# Mutational analysis of a minibinder against a DUF4258 protein

The target is a DUF4258 domain-containing protein from Candidatus Lindowbacteria bacterium RIFCSPLOWO2_12_FULL_62_27.

Target sequence: MTIIITRNAAMHILKHAVSTQEIRQAERDPVRVIARSRAAFNIVYARTHAGRLLVIVIERRPAGQFLITARDMAPWEKRFYRKKRKTRREDETD

Starting binder sequence: MTEEEREEGRRLIFEADEAIERGGKAAVEAMNKVYAPMGFPLVDLEEIRAGKKSPFAEWVRKQ

Structure prediction before any mutation:
Amino acid sequence: MTIIITRNAAMHILKHAVSTQEIRQAERDPVRVIARSRAAFNIVYARTHAGRLLVIVIERRPAGQFLITARDMAPWEKRFYRKKRKTRREDETD
Amino acid sequence: MTEEEREEGRRLIFEADEAIERGGKAAVEAMNKVYAPMGFPLVDLEEIRAGKKSPFAEWVRKQ
């Protein structure tokens, strides 16, 4: 998945202290969770290389997937994401 | 989905981001108001504080 980052979107996520580099790292998170809505928006839950946990909202357009916003995960989002990572490891021990 | 609906969706997403920065109950209410109509399950802070399994986590597991 490749997220298209416009100048305006990059400037917007700076309000949350999120850089475009962190978005690219999150794209490569092997255990990222992508929640598809029935509308044109997807939510991506992922980890950066430094361990930062992000929520990334993208819009699906004909030209591709565009960044809308990104922020730190709320406490309940962190809890489920960390559990998802642990569950994947436990599935592999079978 | 019309462009008007896309613009409204983007506006609502930005409103939720601002409310989430404030934290607490307001953040949960803002997220539920925006994301539930998109098909994401509601978050209930009292269930989380009580240690109950979150419907949000269950829904994500099924994706």

All structures and binding effects described here are computed predictions rather than experimental measurements.

## 1. Arg10→Gln and Val60→Glu

In binder helix 1, Arg10 lies against target Phe41 and Ile68 and forms a salt bridge with Glu59, close to the target's like-charged Arg61. Binder Val60, in helix 4, grazes target Val33, Phe80 and Lys84. The design scores below the starting binder, which remains the parent sequence. No reliable binding pose emerges, so contacts cannot explain the result.

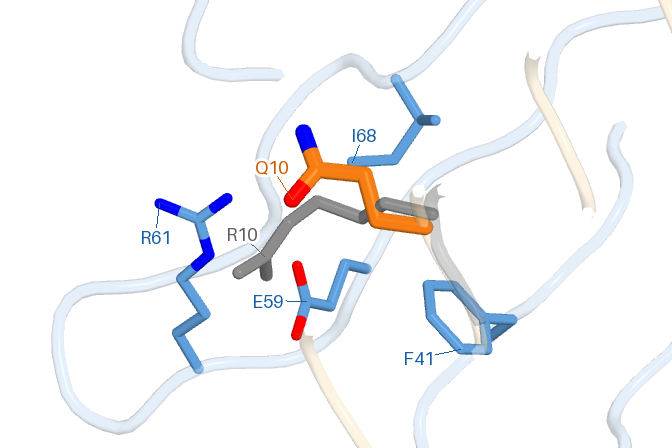
Arg10→Gln (old side chain gray, new orange), with target Phe41, Glu59, Arg61 and Ile68 in blue. Each close-up shows one of several predicted models, with close polar atoms joined by dashes; a bond that most other predictions lack is treated as absent in the text.

## 2. Met38→Thr and Leu45→Phe

Binder Met38, in helix 2, touches target Phe41 and shares a backbone hydrogen bond with target Arg38, while Leu45, in helix 3, meets target Trp76. Predicted affinity is essentially unchanged, and neither mutation is kept. The binder shifts, Thr38 rests on target Ser37, and Phe45 finds no lasting partner. The rearrangement may offset the lost contacts.

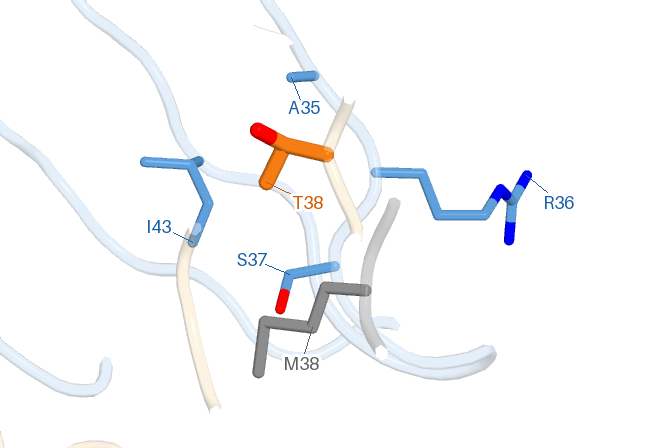
Met38→Thr with target Ala35, Arg36, Ser37 and Ile43, the old binder superimposed on the new pose.

## 3. Arg10→Tyr and Trp59→Phe

This design replaces the arginine paired with target Glu59 and the helix 4 tryptophan resting on target Ala35. It scores below the parent sequence. Its placement on the target is too uncertain to support a structural explanation.

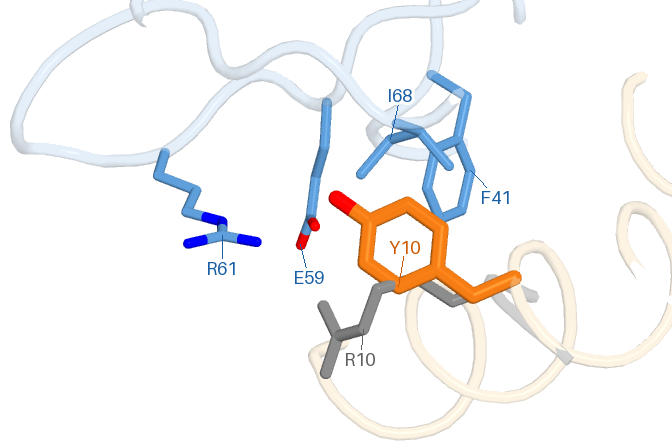
Arg10→Tyr superimposed on the parent pose, with target Phe41, Glu59, Arg61 and Ile68.

## 4. Pro37→Phe and Glu47→Ala

The backbone of binder Pro37, in helix 2, hydrogen-bonds to target Arg38, whereas Glu47, in helix 3, has no persistent target contact. Predicted affinity is much higher, and this design becomes the parent sequence.

Phe37 lies against target Phe41, while Ala47 stays off the interface. Binder Tyr35 gains a hydrogen bond to target Trp76, and binder Phe40 reaches target Arg36. Aromatic packing plausibly helps, as may freeing the helix from proline's constraints, although neither mutation is tested alone.

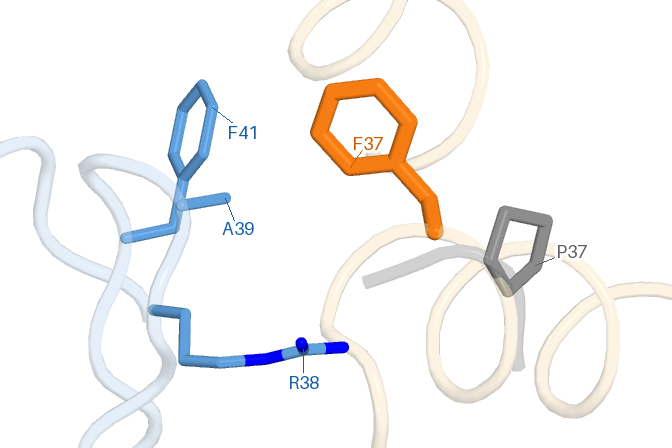
Pro37→Phe with target Arg38, Ala39 and Phe41.

## 5. Arg6→Met and Arg10→Phe

Both helix 1 arginines form salt bridges with target Glu59, and Arg6 also hydrogen-bonds to the backbone of target Arg60. Predicted affinity is lower. Met6 touches target Ala40, Phe41 and Glu59, and Phe10 covers target Phe41 and Ile68. This packing probably fails to compensate for leaving the glutamate without either charged partner.

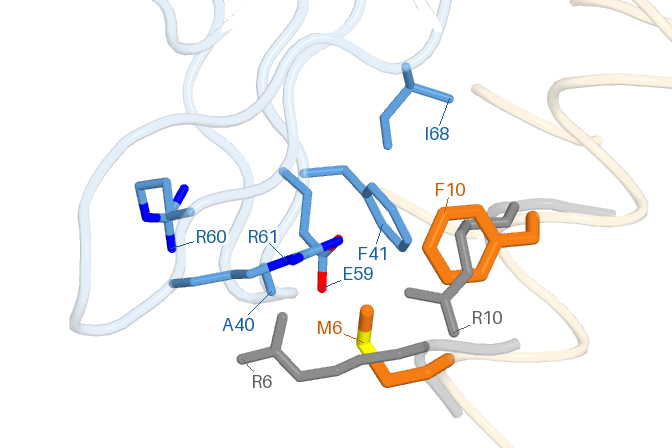
Arg6→Met and Arg10→Phe with target Ala40, Phe41, Glu59, Arg60, Arg61 and Ile68.

## 6. Asp17→Asn and Gly51→Phe

Binder Asp17, in helix 1, hydrogen-bonds to target His12, His16 and Thr69 and forms a salt bridge with Arg71. Gly51, in a binder loop, has no regular target contact. The design scores about level with the parent sequence, which is retained. Asn17 keeps only target Thr69, and Phe51 meets target Arg79. Either the aspartate's network contributes little overall, or the new packing balances its loss.

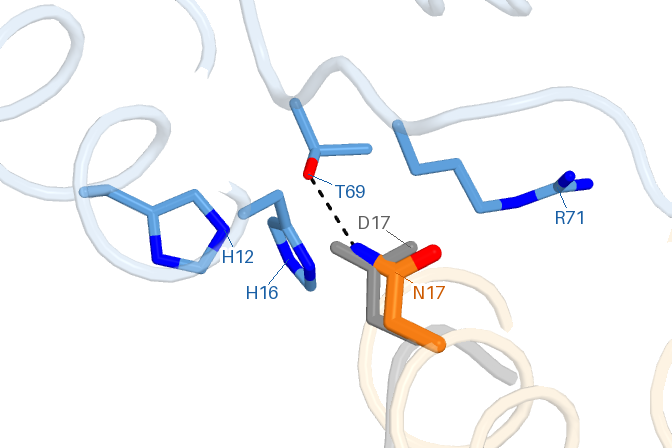
Asp17→Asn with target His12, His16, Thr69 and Arg71.

## 7. Asp17→Tyr and Met31→Arg

The aspartate paired with target Arg71 now changes alongside binder Met31, which leans on target Trp76 from helix 2. The design scores far below the parent sequence. Tyr17 lies against target Thr69, Ala70 and Arg71 without the former polar bonds. Arg31 still touches target Trp76, but binder Ala27 and Val28 no longer do. Bulk at position 17, charge in a hydrophobic patch, or both may be responsible.

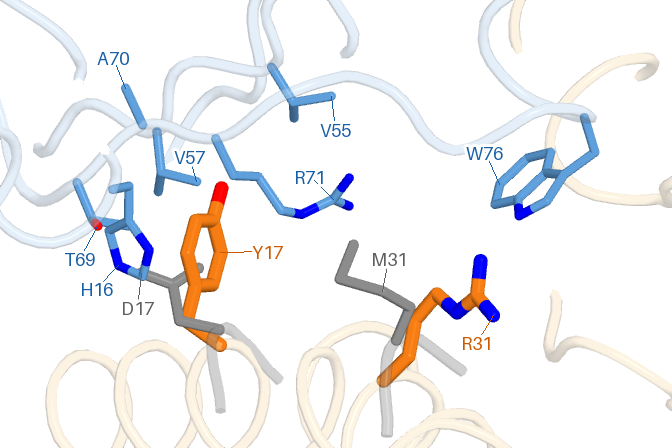
Asp17→Tyr and Met31→Arg with target His16, Thr69, Ala70, Arg71 and Trp76.

## 8. Arg10→Leu and Asp17→Leu

Leucines replace two helix 1 residues that form salt bridges with target Glu59 and Arg71, respectively. Predicted affinity hardly moves, and the parent sequence stands. Leu10 contacts target Phe41 and Ile68, and Leu17 contacts target His16 and Arg71. Both bridges thus appear replaceable by moderately sized hydrophobic groups, at least while binder Arg6 remains beside target Glu59.

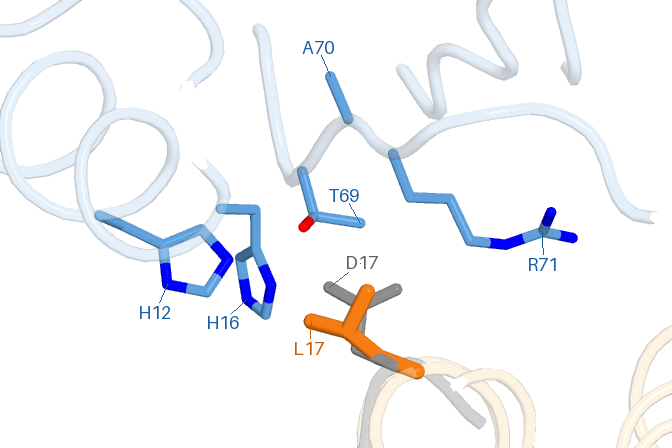
Asp17→Leu with target His12, His16, Thr69, Ala70 and Arg71.

## 9. Arg10→Thr and Ile13→Met

Binder Arg10 engages target Phe41 and Glu59, while Ile13, a turn further along, sits on the target's hydrophobic Phe41, Val57 and Ile68. The result scores below the parent sequence. Thr10 only skims the surface, Met13 misses target Ile68, and binder Asp17 loses its hydrogen bonds to the target histidines. Threonine may be too short to replace the salt bridge with packing, though methionine could share the blame.

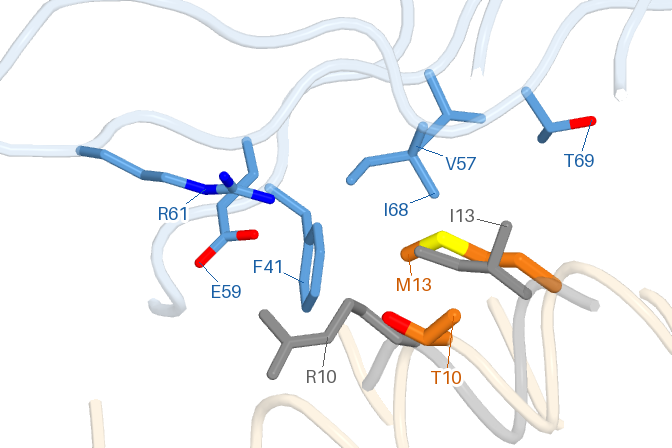
Arg10→Thr and Ile13→Met with target Phe41, Val57, Glu59 and Ile68.

## 10. Ile13→Phe and Trp59→Arg

Binder Ile13 occupies the same hydrophobic patch, while binder Trp59 only brushes target Ala35 and Arg36. Predicted affinity is lower than for the parent sequence. Phe13 exchanges target Ile68 for Ile43, which binder Tyr35 and Phe40 cease to touch, and Arg59 holds no stable contact. The larger ring at position 13 may displace its neighbours.

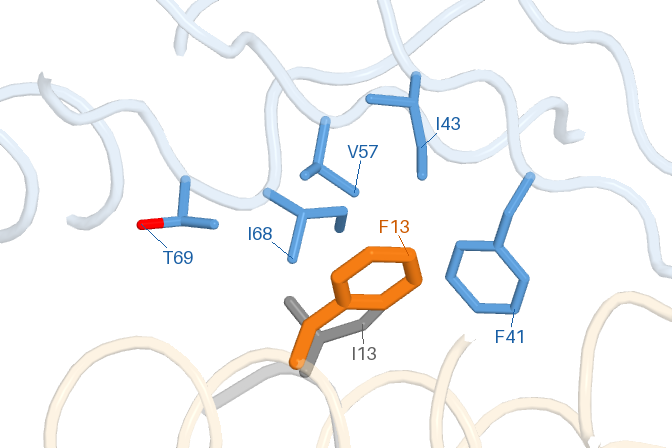
Ile13→Phe with target Phe41, Ile43, Val57, Ile68 and Thr69.

## 11. Glu46→Pro and Lys52→Phe

Neither Glu46, in binder helix 3, nor Lys52, in the following loop, consistently touches the target. The design scores about the same as the parent sequence and is not adopted. Both replacements also remain off the interface, which probably explains their neutrality.

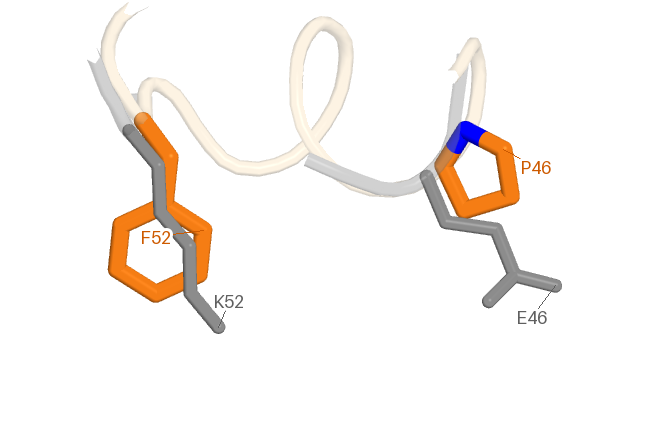
Glu46→Pro and Lys52→Phe, with no target residue near enough to draw.

## 12. Val60→Trp and Arg61→Lys

In binder helix 4, Val60 touches target Phe80, while Arg61 lies against target Lys84 and hydrogen-bonds to it through the backbone. The design scores far above the parent sequence, and both mutations are carried forward.

Trp60 spans target Val33, Tyr45, Phe80, Tyr81 and Lys84. It hydrogen-bonds to the backbone of Phe80, and its own backbone bonds to Lys84. Binder Lys61 keeps only the existing backbone bond. The contacts suggest that the large indole fills an aromatic pocket that valine cannot, although its effect is not isolated.

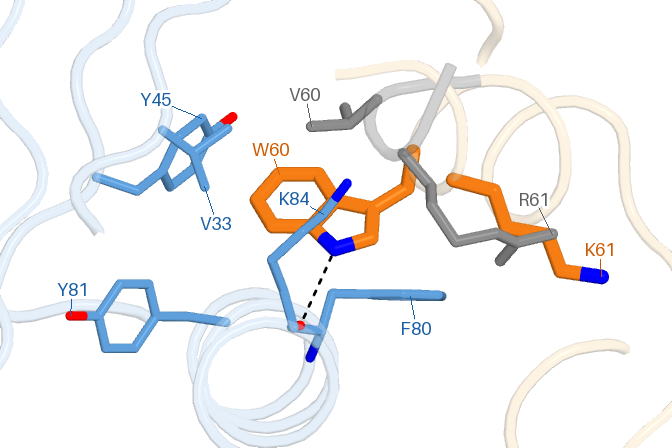
Val60→Trp and Arg61→Lys with target Val33, Tyr45, Phe80, Tyr81 and Lys84.

## 13. Phe37→Ile and Gln63→Tyr

Binder Phe37 covers target Ala39 and Phe41, and the binder's terminal Gln63 lightly touches target Val33, Ile34, Ala35, Lys84 and Arg88. Predicted affinity is much lower. Ile37 retains only Phe41. Tyr63 settles on target Val33 and Ala35 and bonds through its backbone to Lys84, while binder Trp60 and Lys61 lose their hydrogen bonds to the target. Both reduced aromatic packing and disturbance of helix 4 are plausible causes.

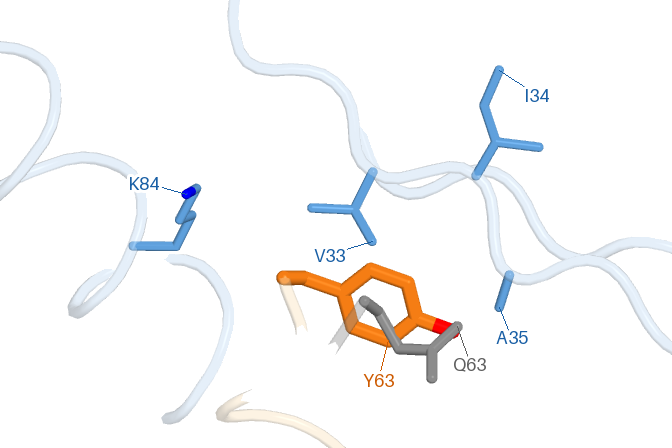
Gln63→Tyr with target Val33, Ile34, Ala35 and Lys84.

## 14. Arg6→Thr and Phe40→Ser

Binder Arg6 holds target Glu59 and the Arg60 backbone, while Phe40, in a binder loop, lies across target strand residues Ala35, Arg36, Ser37 and Ile43. This design scores far below the parent sequence. Thr6 scarcely reaches the target, and Ser40 has no lasting contact. The small polar side chains probably give up a charged anchor and a hydrophobic one together.

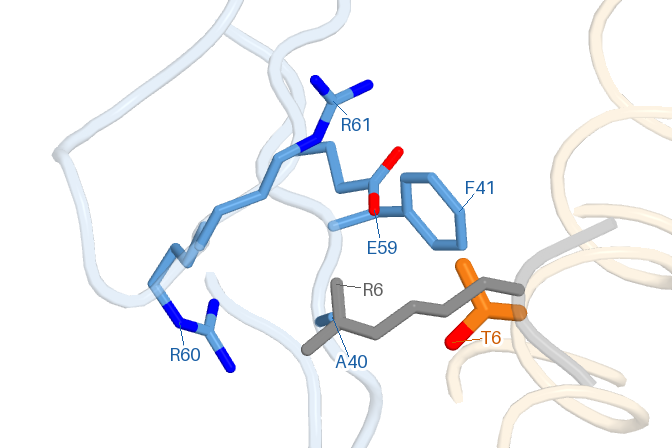
Arg6→Thr with target Ala40, Phe41, Glu59, Arg60 and Arg61.

## 15. Tyr35→Thr and Ala57→Ser

Binder Tyr35, in helix 2, touches target Ile43 and hydrogen-bonds to Trp76, and binder Ala57, in helix 4, meets target Phe80. Predicted affinity is far lower. Ser57 preserves its contact, but Thr35 disengages, and binder Ala27 and Val28 leave target Trp76. Loss of the tyrosine's reach seems the likelier cause.

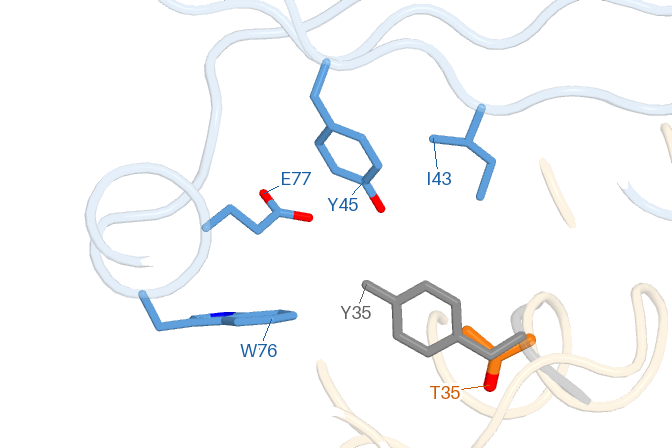
Tyr35→Thr with target Ile43, Tyr45, Trp76 and Glu77.

## 16. Asp17→Arg and Met38→Glu

Binder Asp17 pairs with target Arg71, and binder Met38 now rests on target Ser37, Phe41 and Ile43. The design scores far below the parent sequence. Arg17 hydrogen-bonds to target His16, Thr69 and the Ala70 backbone, but lies against the positive Arg71. Glu38 hydrogen-bonds to target Ser37 and the Phe41 backbone, but loses Ile43. These bonds probably cannot repay charge repulsion and the cost of partly burying a carboxylate.

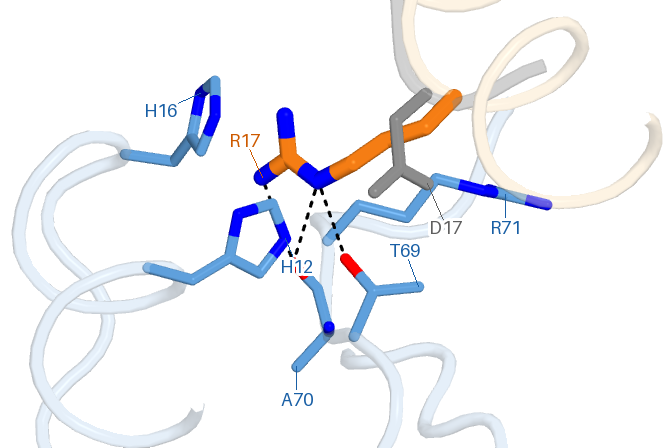
Asp17→Arg with target His12, His16, Thr69, Ala70 and Arg71.

## What the predictions favor

Design 12 is the best overall, with a confidently modelled interface and much higher predicted affinity than the starting binder. It carries Pro37→Phe, Glu47→Ala, Val60→Trp and Arg61→Lys.

Final binder sequence: MTEEEREEGRRLIFEADEAIERGGKAAVEAMNKVYAFMGFPLVDLEAIRAGKKSPFAEWWKKQ

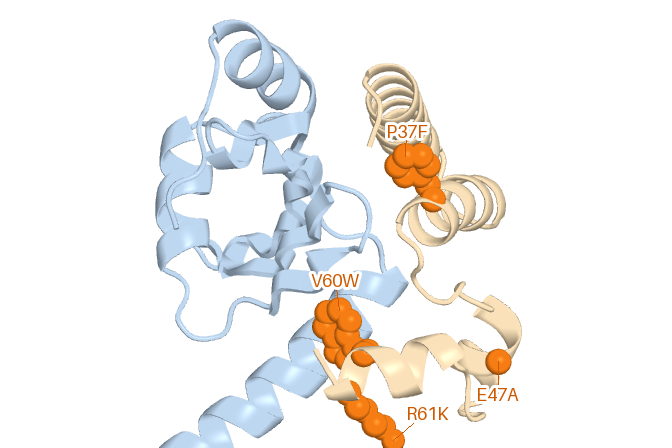
The final complex, with the target pale blue, the binder pale orange and the mutated side chains as orange spheres.

Because the mutations come in pairs, individual preferences are inferred. The predictions chiefly favor aromatic binder residues: Trp60 in the target pocket around Tyr45, Phe80 and Tyr81, Phe37 against target Phe41, Phe40 across the target strands, and Tyr35 between target Ile43 and Trp76. They also favor Arg6 opposite target Glu59, isoleucine at binder position 13, and nonpolar residues at binder positions 27, 28 and 31 against target Trp76.

Binder positions 10 and 17 tolerate leucine together, and positions 46 and 52 appear permissive. The predictions disfavor shrinking the aromatic anchors, placing tyrosine or arginine at binder position 17, introducing charge at 31 or 38, and adding terminal bulk that may disturb Trp60.